The target is RelE from Streptomyces, the mRNA-degrading endonuclease that serves as the toxin of the RelBE toxin-antitoxin system.

Target sequence, possibly a single domain: MTYKVTLDEDAKRGMAQLTPARRRAVHEAMQGPLAARPLTVGRVKSGSGPTALRVLALESAGVSIGYRVYNDRVEVTVVWLLGHP

The site centers on strands bearing the hydrophobic target residues L53, V79, W80 and L82, with charged residues such as D10, K45, E59 and R68 nearby. The binder is a 69-residue minibinder.

Starting design: QNLFISEDQFRNIARHLKPDDVVELMVKRYRRPGFARRLQRAFARARSPEEGTRAAWAIVRRVARELAQ

Computed backbone of the complex, before any changes:
Amino acid sequence: MTYKVTLDEDAKRGMAQLTPARRRAVHEAMQGPLAARPLTVGRVKSGSGPTALRVLALESAGVSIGYRVYNDRVEVTVVWLLGHP
Amino acid sequence: QNLFISEDQFRNIARHLKPDDVVELMVKRYRRPGFARRLQRAFARARSPEEGTRAAWAIVRRVARELAQ
């Protein structure tokens, strides 16, 4: 099962602030692990139930991805992106 | 490297996360001594989630500006 992964408007602004290398890493995560296994690759950080906020930390790339999973539509929405050293 | 963060970006992140997770994320980004304690104190003193977010933003904004100089 492959999820459709999209960025919301806040996440698009976060993407624009990233370096090209970090943007590439995020795109690869969206095409790979987030699309394939969104419920296991990240960690639940806030909330309970199916749409809890999850974070996937791409430590080697220095970027964190905040996302929510909508199983009924087989979709993942990225809600924020943040670079870090 | 640009460590700027807008108020809208910070508020969007803060509305999705618990205070402890916001602190963890901001400390990871800015890596400044005493920053975690200042943020934790701002959230602990707050009488509402909105007051906490506002107080935390004031701290983050200052640190981000200092590192951008």

Initially, binder I13 and H16 in helix 1, L17 in the following loop and L25 in helix 2 cover the hydrophobic patch. Binder D21 and E24 form salt bridges with target K45, and binder K28 forms one with target E59. All structures, gains, losses and neutral effects described here are computed estimates, not measurements.

## Round 1: R29K

For the R29K variant, the predicted strength of binding grows substantially. In helix 2, both residues lie against target L82 and hydrogen-bond to the G83 backbone, but lysine also contacts H84. Elsewhere, binder F4 meets target Q17, binder I5 meets target L82, and binder Q9 moves its hydrogen bond from target Q17 to the L81 backbone. The smaller lysine may let the whole binder settle more closely. This variant becomes the current lead.

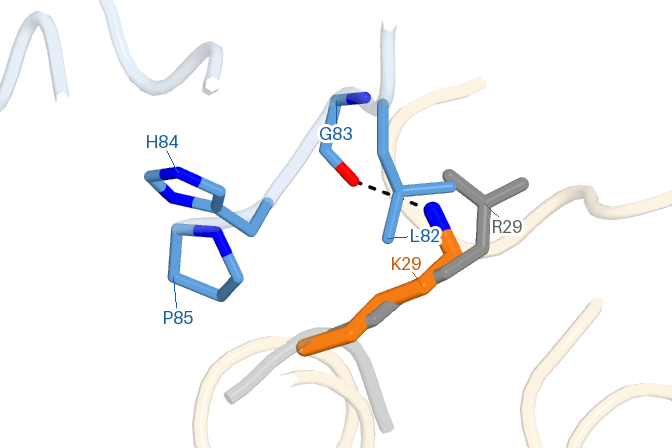
R29K beside target L82, G83 and H84, with the old side chain gray, the new one orange and target residues blue. In every panel, a dashed line is a polar contact in that particular model; only those that persist from model to model count as bonds in the text.

## Round 2: Q9E+K29R+F35L

By the model's reckoning, Q9E+K29R+F35L is a much weaker binder than the current lead. In helix 1, E9 loses the hydrogen bond to target L81, while R29 exchanges target H84 for P85. Binder L3 also reaches P85, and F4 leaves target Q17. Position 35, in helix 3, has no lasting target contact either way. Undoing R29K probably contributes, although the changes are not separated here.

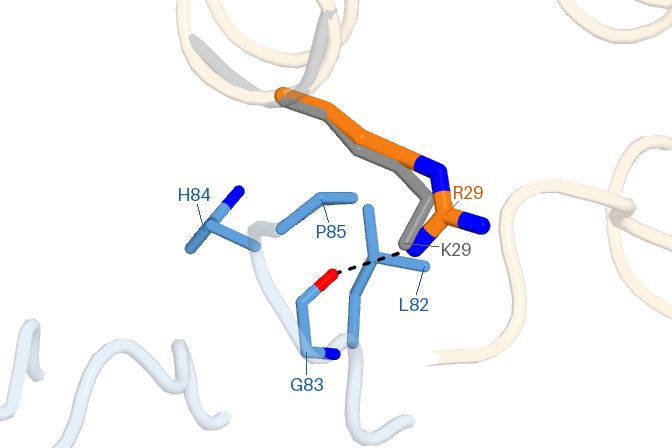
K29R beside target L82, G83, H84 and P85.

## Round 3: D8E

With D8E installed, the binder is expected to roughly equal the current lead. D8 in helix 1 makes no sustained target contact, and the longer glutamate only grazes target R13, apparently too lightly to matter. The change is not kept.

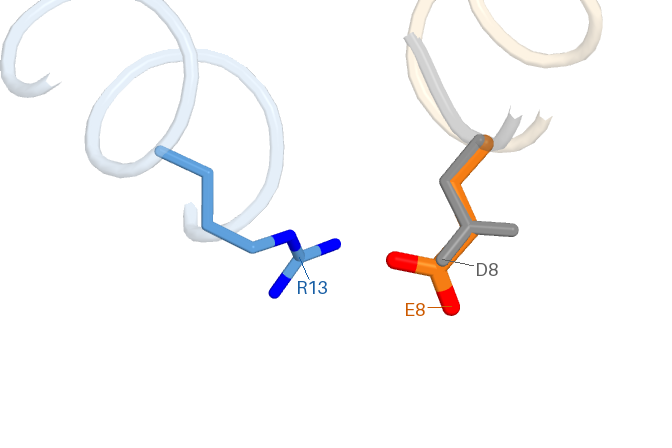
D8E near target R13.

## Round 4: L17M+R38K+R41E

For L17M+R38K+R41E, predicted binding strengthens. Loop residue M17 touches the same target residues as leucine does: K45, L53 and W80. Positions 38 and 41 in helix 3 remain off the interface. Flexible methionine might fit the patch better, but the contacts do not explain the gain or assign it to one change. All three enter the current lead.

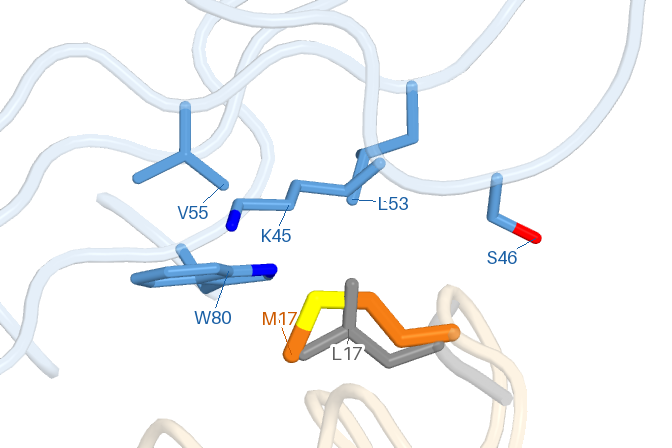
L17M among target K45, L53, V55 and W80.

## Round 5: D21K

The model rates D21K a far weaker binder than the current lead. D21 in helix 2 rests against target K45, whereas the variant cannot be placed reliably on the target. Repulsion between the two lysines is a plausible cause.

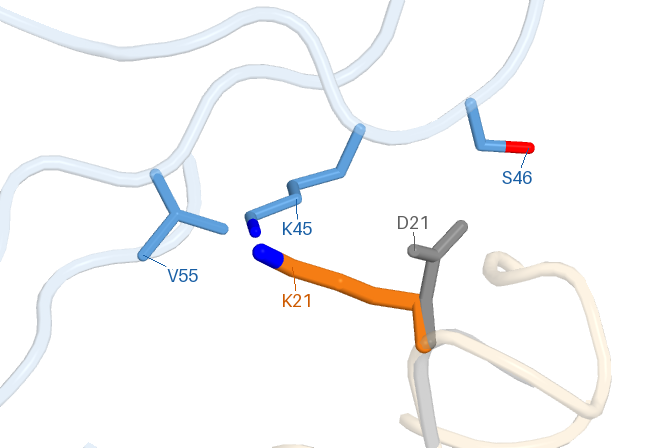
D21K, superimposed on the earlier pose, near target K45 and S46.

## Round 6: I13Y

With I13Y, the binder is predicted to be markedly inferior to the current lead. I13 in helix 1 nestles against target W80 and L82, and the tyrosine variant has no dependable bound arrangement. Its large, polar-tipped ring may not fit this hydrophobic space.

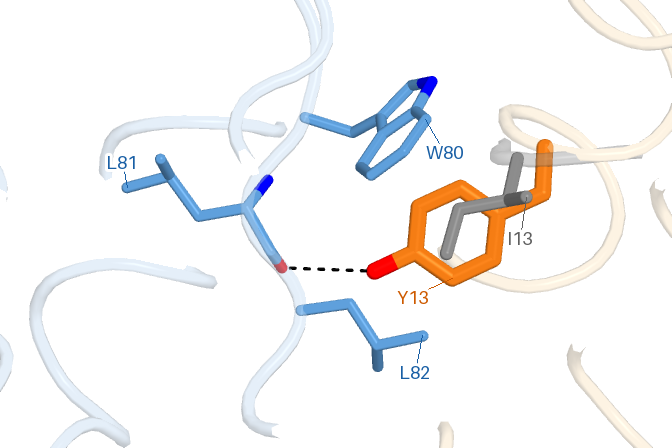
I13Y beside target W80, L81 and L82.

## Round 7: K29E

For K29E, computed binding strength falls below that of the current lead. Glutamate contacts and hydrogen-bonds to target H84 but gives up L82 and the G83 backbone, and the binder shifts. Binder F4 moves from target Q17 to P85, binder S6 bonds to Q17, and binder D8 pairs with target R13. These gains apparently fail to offset the losses, which include binder D21's contact with target K45 and binder K28's salt bridge to target E59.

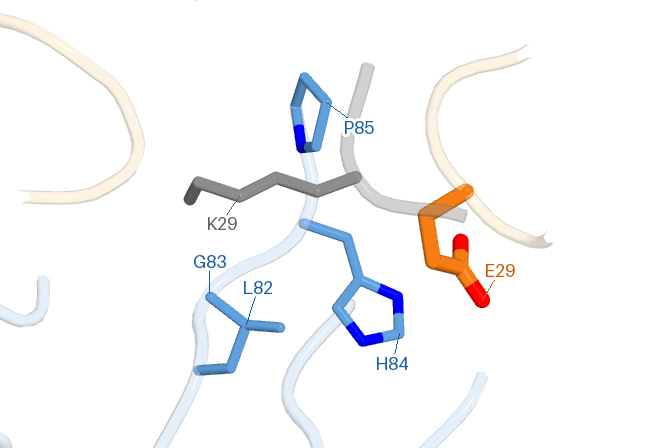
K29E beside target L82, G83 and H84.

## Round 8: K29L

By the model's estimate, K29L binds far more weakly than the current lead. No trustworthy placement emerges. Leucine is hydrophobic like the lysine stem that meets target L82 and H84, but its side chain cannot hydrogen-bond to G83, suggesting that packing alone is insufficient here.

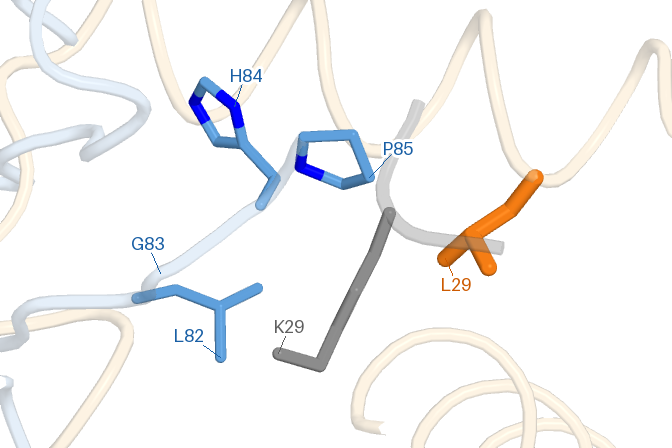
K29L, overlaid on the earlier pose, with target L82, G83 and H84.

## Round 9: H16N

With H16N in place, the binder is expected to fall well short of the current lead. Asparagine at this helix 1 position keeps the hydrogen bond to target R68 and the contact with L53, but loses V79 and W80. The histidine ring therefore seems to supply packing that a small amide cannot.

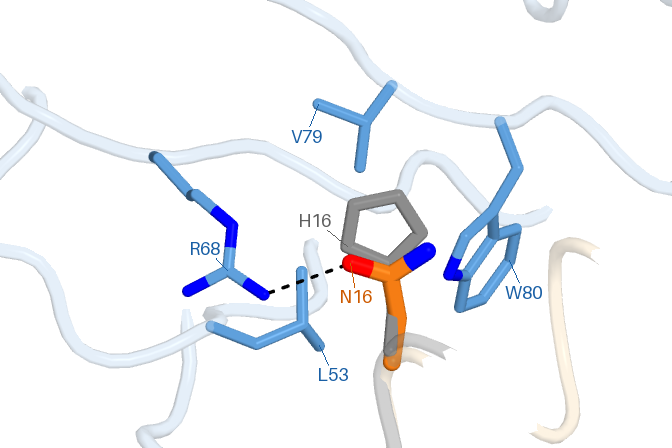
H16N among target L53, R68, V79 and W80.

## Round 10: D8E+K18S

For D8E+K18S, predicted binding strength stays near that of the current lead. Loop residue K18 only brushes target S46, whereas S18 hydrogen-bonds to it through the binder backbone. Position 8, previously unengaged, gains a salt bridge to target R13 but also approaches the like-charged target D10. These effects may cancel, and neither change is adopted in this round.

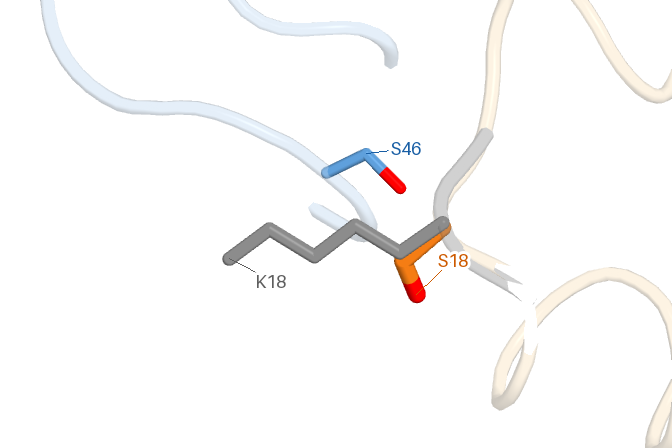
K18S next to target S46.

## Round 11: I13A+D21N

The model judges I13A+D21N a much weaker binder than the current lead. Its position on the target is uncertain. Alanine removes most of the side chain that meets target W80 and L82, and asparagine removes the negative charge beside target K45. Either loss, or both, could be responsible.

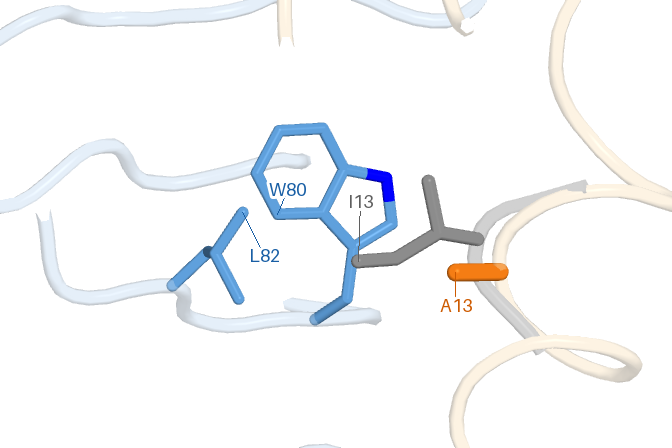
I13A, superimposed on the earlier pose, with target W80 and L82.

## Round 12: Q9H+R31Y

With Q9H+R31Y installed, the binder is predicted to be inferior to the current lead. H9 retains the hydrogen bond to the target L81 backbone and adds one to Q17. However, tyrosine at loop position 31 loses arginine's contact with target P85, and binder I5 leaves target L82. The lost packing may outweigh the added bond, though neither change can be blamed alone.

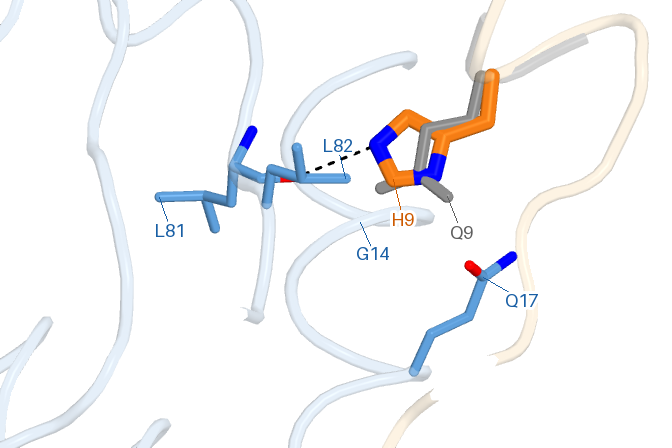
Q9H near target G14, Q17, L81 and L82.

## Round 13: R15F+H16M+K29L

For R15F+H16M+K29L, modelled binding drops sharply from the current lead. No reliable complex results. The changes remove the groups that form a salt bridge to target D10 (from R15 in helix 1) and hydrogen bonds to target R68 and G83. K29L is already damaging alone, so the cost of the other two is unclear.

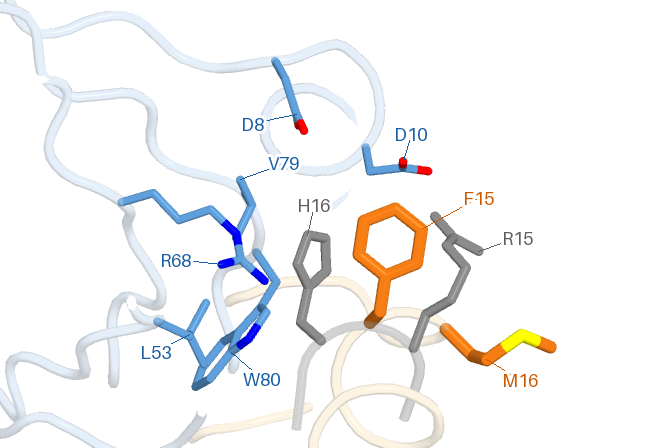
H16M and R15F, overlaid on the earlier pose, with target D10, L53, R68 and W80.

## Round 14: H16M+D21E

By the model's reckoning, H16M+D21E binds much less strongly than the current lead. M16 still touches target L53 and V79 and gains a backbone hydrogen bond to S46, but loses W80 and R68. E21 stays against target K45, while binder R15 loses its salt bridge to target D10. The loss of W80 echoes H16N and points toward position 16, although D21E may share the cost.

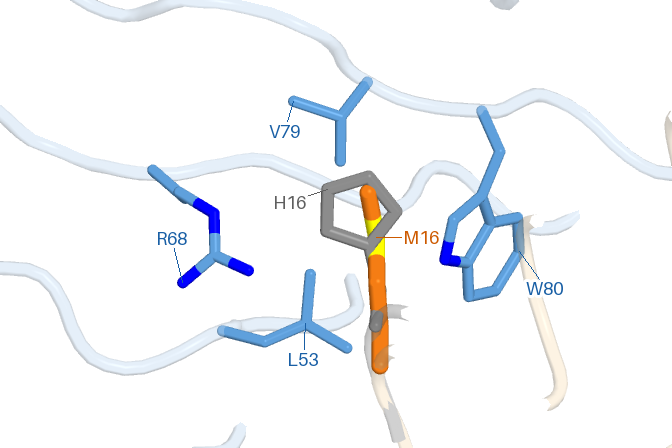
H16M among target L53, R68, V79 and W80.

## Round 15: K18S+F35L

With K18S+F35L, the binder is expected to be superior to the current lead. S18 again replaces a glancing contact with a backbone hydrogen bond to target S46, and position 35 remains off the interface. The new bond may help, as might altered packing within the binder, but neither change is tested alone. Both enter the current lead.

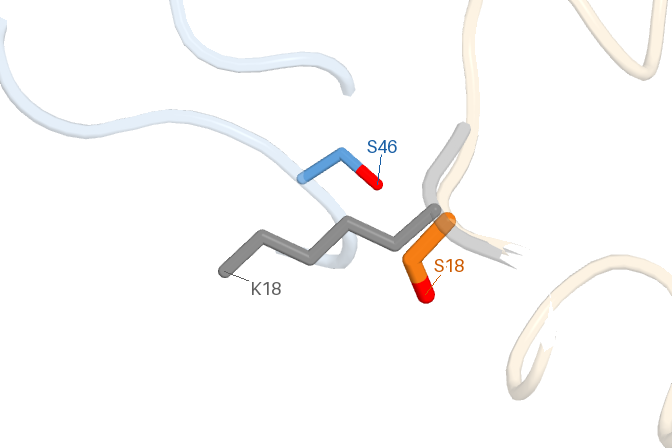
K18S beside target S46.

## Round 16: R31F

For R31F, predicted binding strength persists at about the level of the current lead. Phenylalanine gives up arginine's contact with target P85 and forms no stable replacement, suggesting that this loop contact contributes little. The change is not kept.

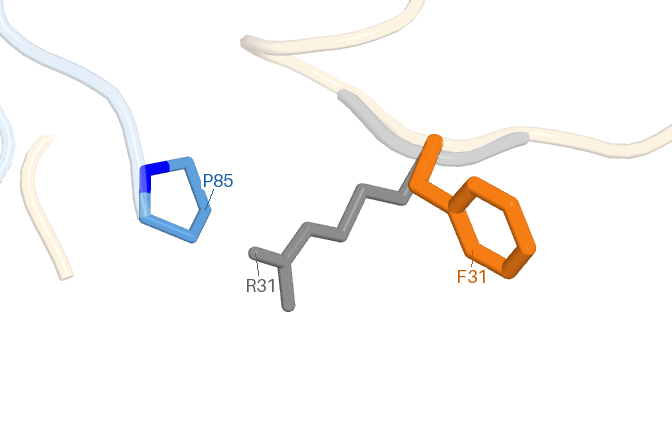
R31F near target P85.

## Best design and target preferences

The best design is the round 15 variant, which carries L17M+K18S+R29K+F35L+R38K+R41E and is predicted to bind far more strongly than the starting design. Its interface is modelled with confidence.

Final sequence: QNLFISEDQFRNIARHMSPDDVVELMVKKYRRPGLARKLQEAFARARSPEEGTRAAWAIVRRVARELAQ

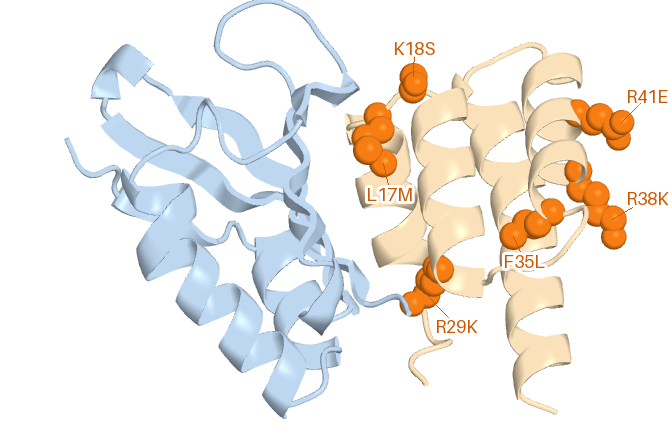
The final complex, with the target pale blue, the binder pale orange and side chains that differ from the start as orange spheres.

The predictions favor a binder that covers target L53, W80 and L82 with medium-sized hydrophobic side chains, here I5, I13, M17 and L25. Two binder positions combine packing with hydrogen bonding: histidine at 16 spans target L53, V79, W80 and R68, and lysine at 29 engages target L82, G83 and H84. Lysine at 29 is the only change with an isolated predicted benefit.

Around this core, the favored design matches charges, with binder D21 and E24 at target K45, binder R15 at target D10 and binder K28 at target E59. Binder Q9 and N12 hydrogen-bond to the target backbone, and the S18 backbone bonds to target S46, although most of these surrounding contacts are not tested individually. Binder positions 8 and 31 appear more tolerant. The predictions argue against tyrosine at 13, replacing the ring at 16, a positive charge at 21, and arginine, glutamate or leucine at 29.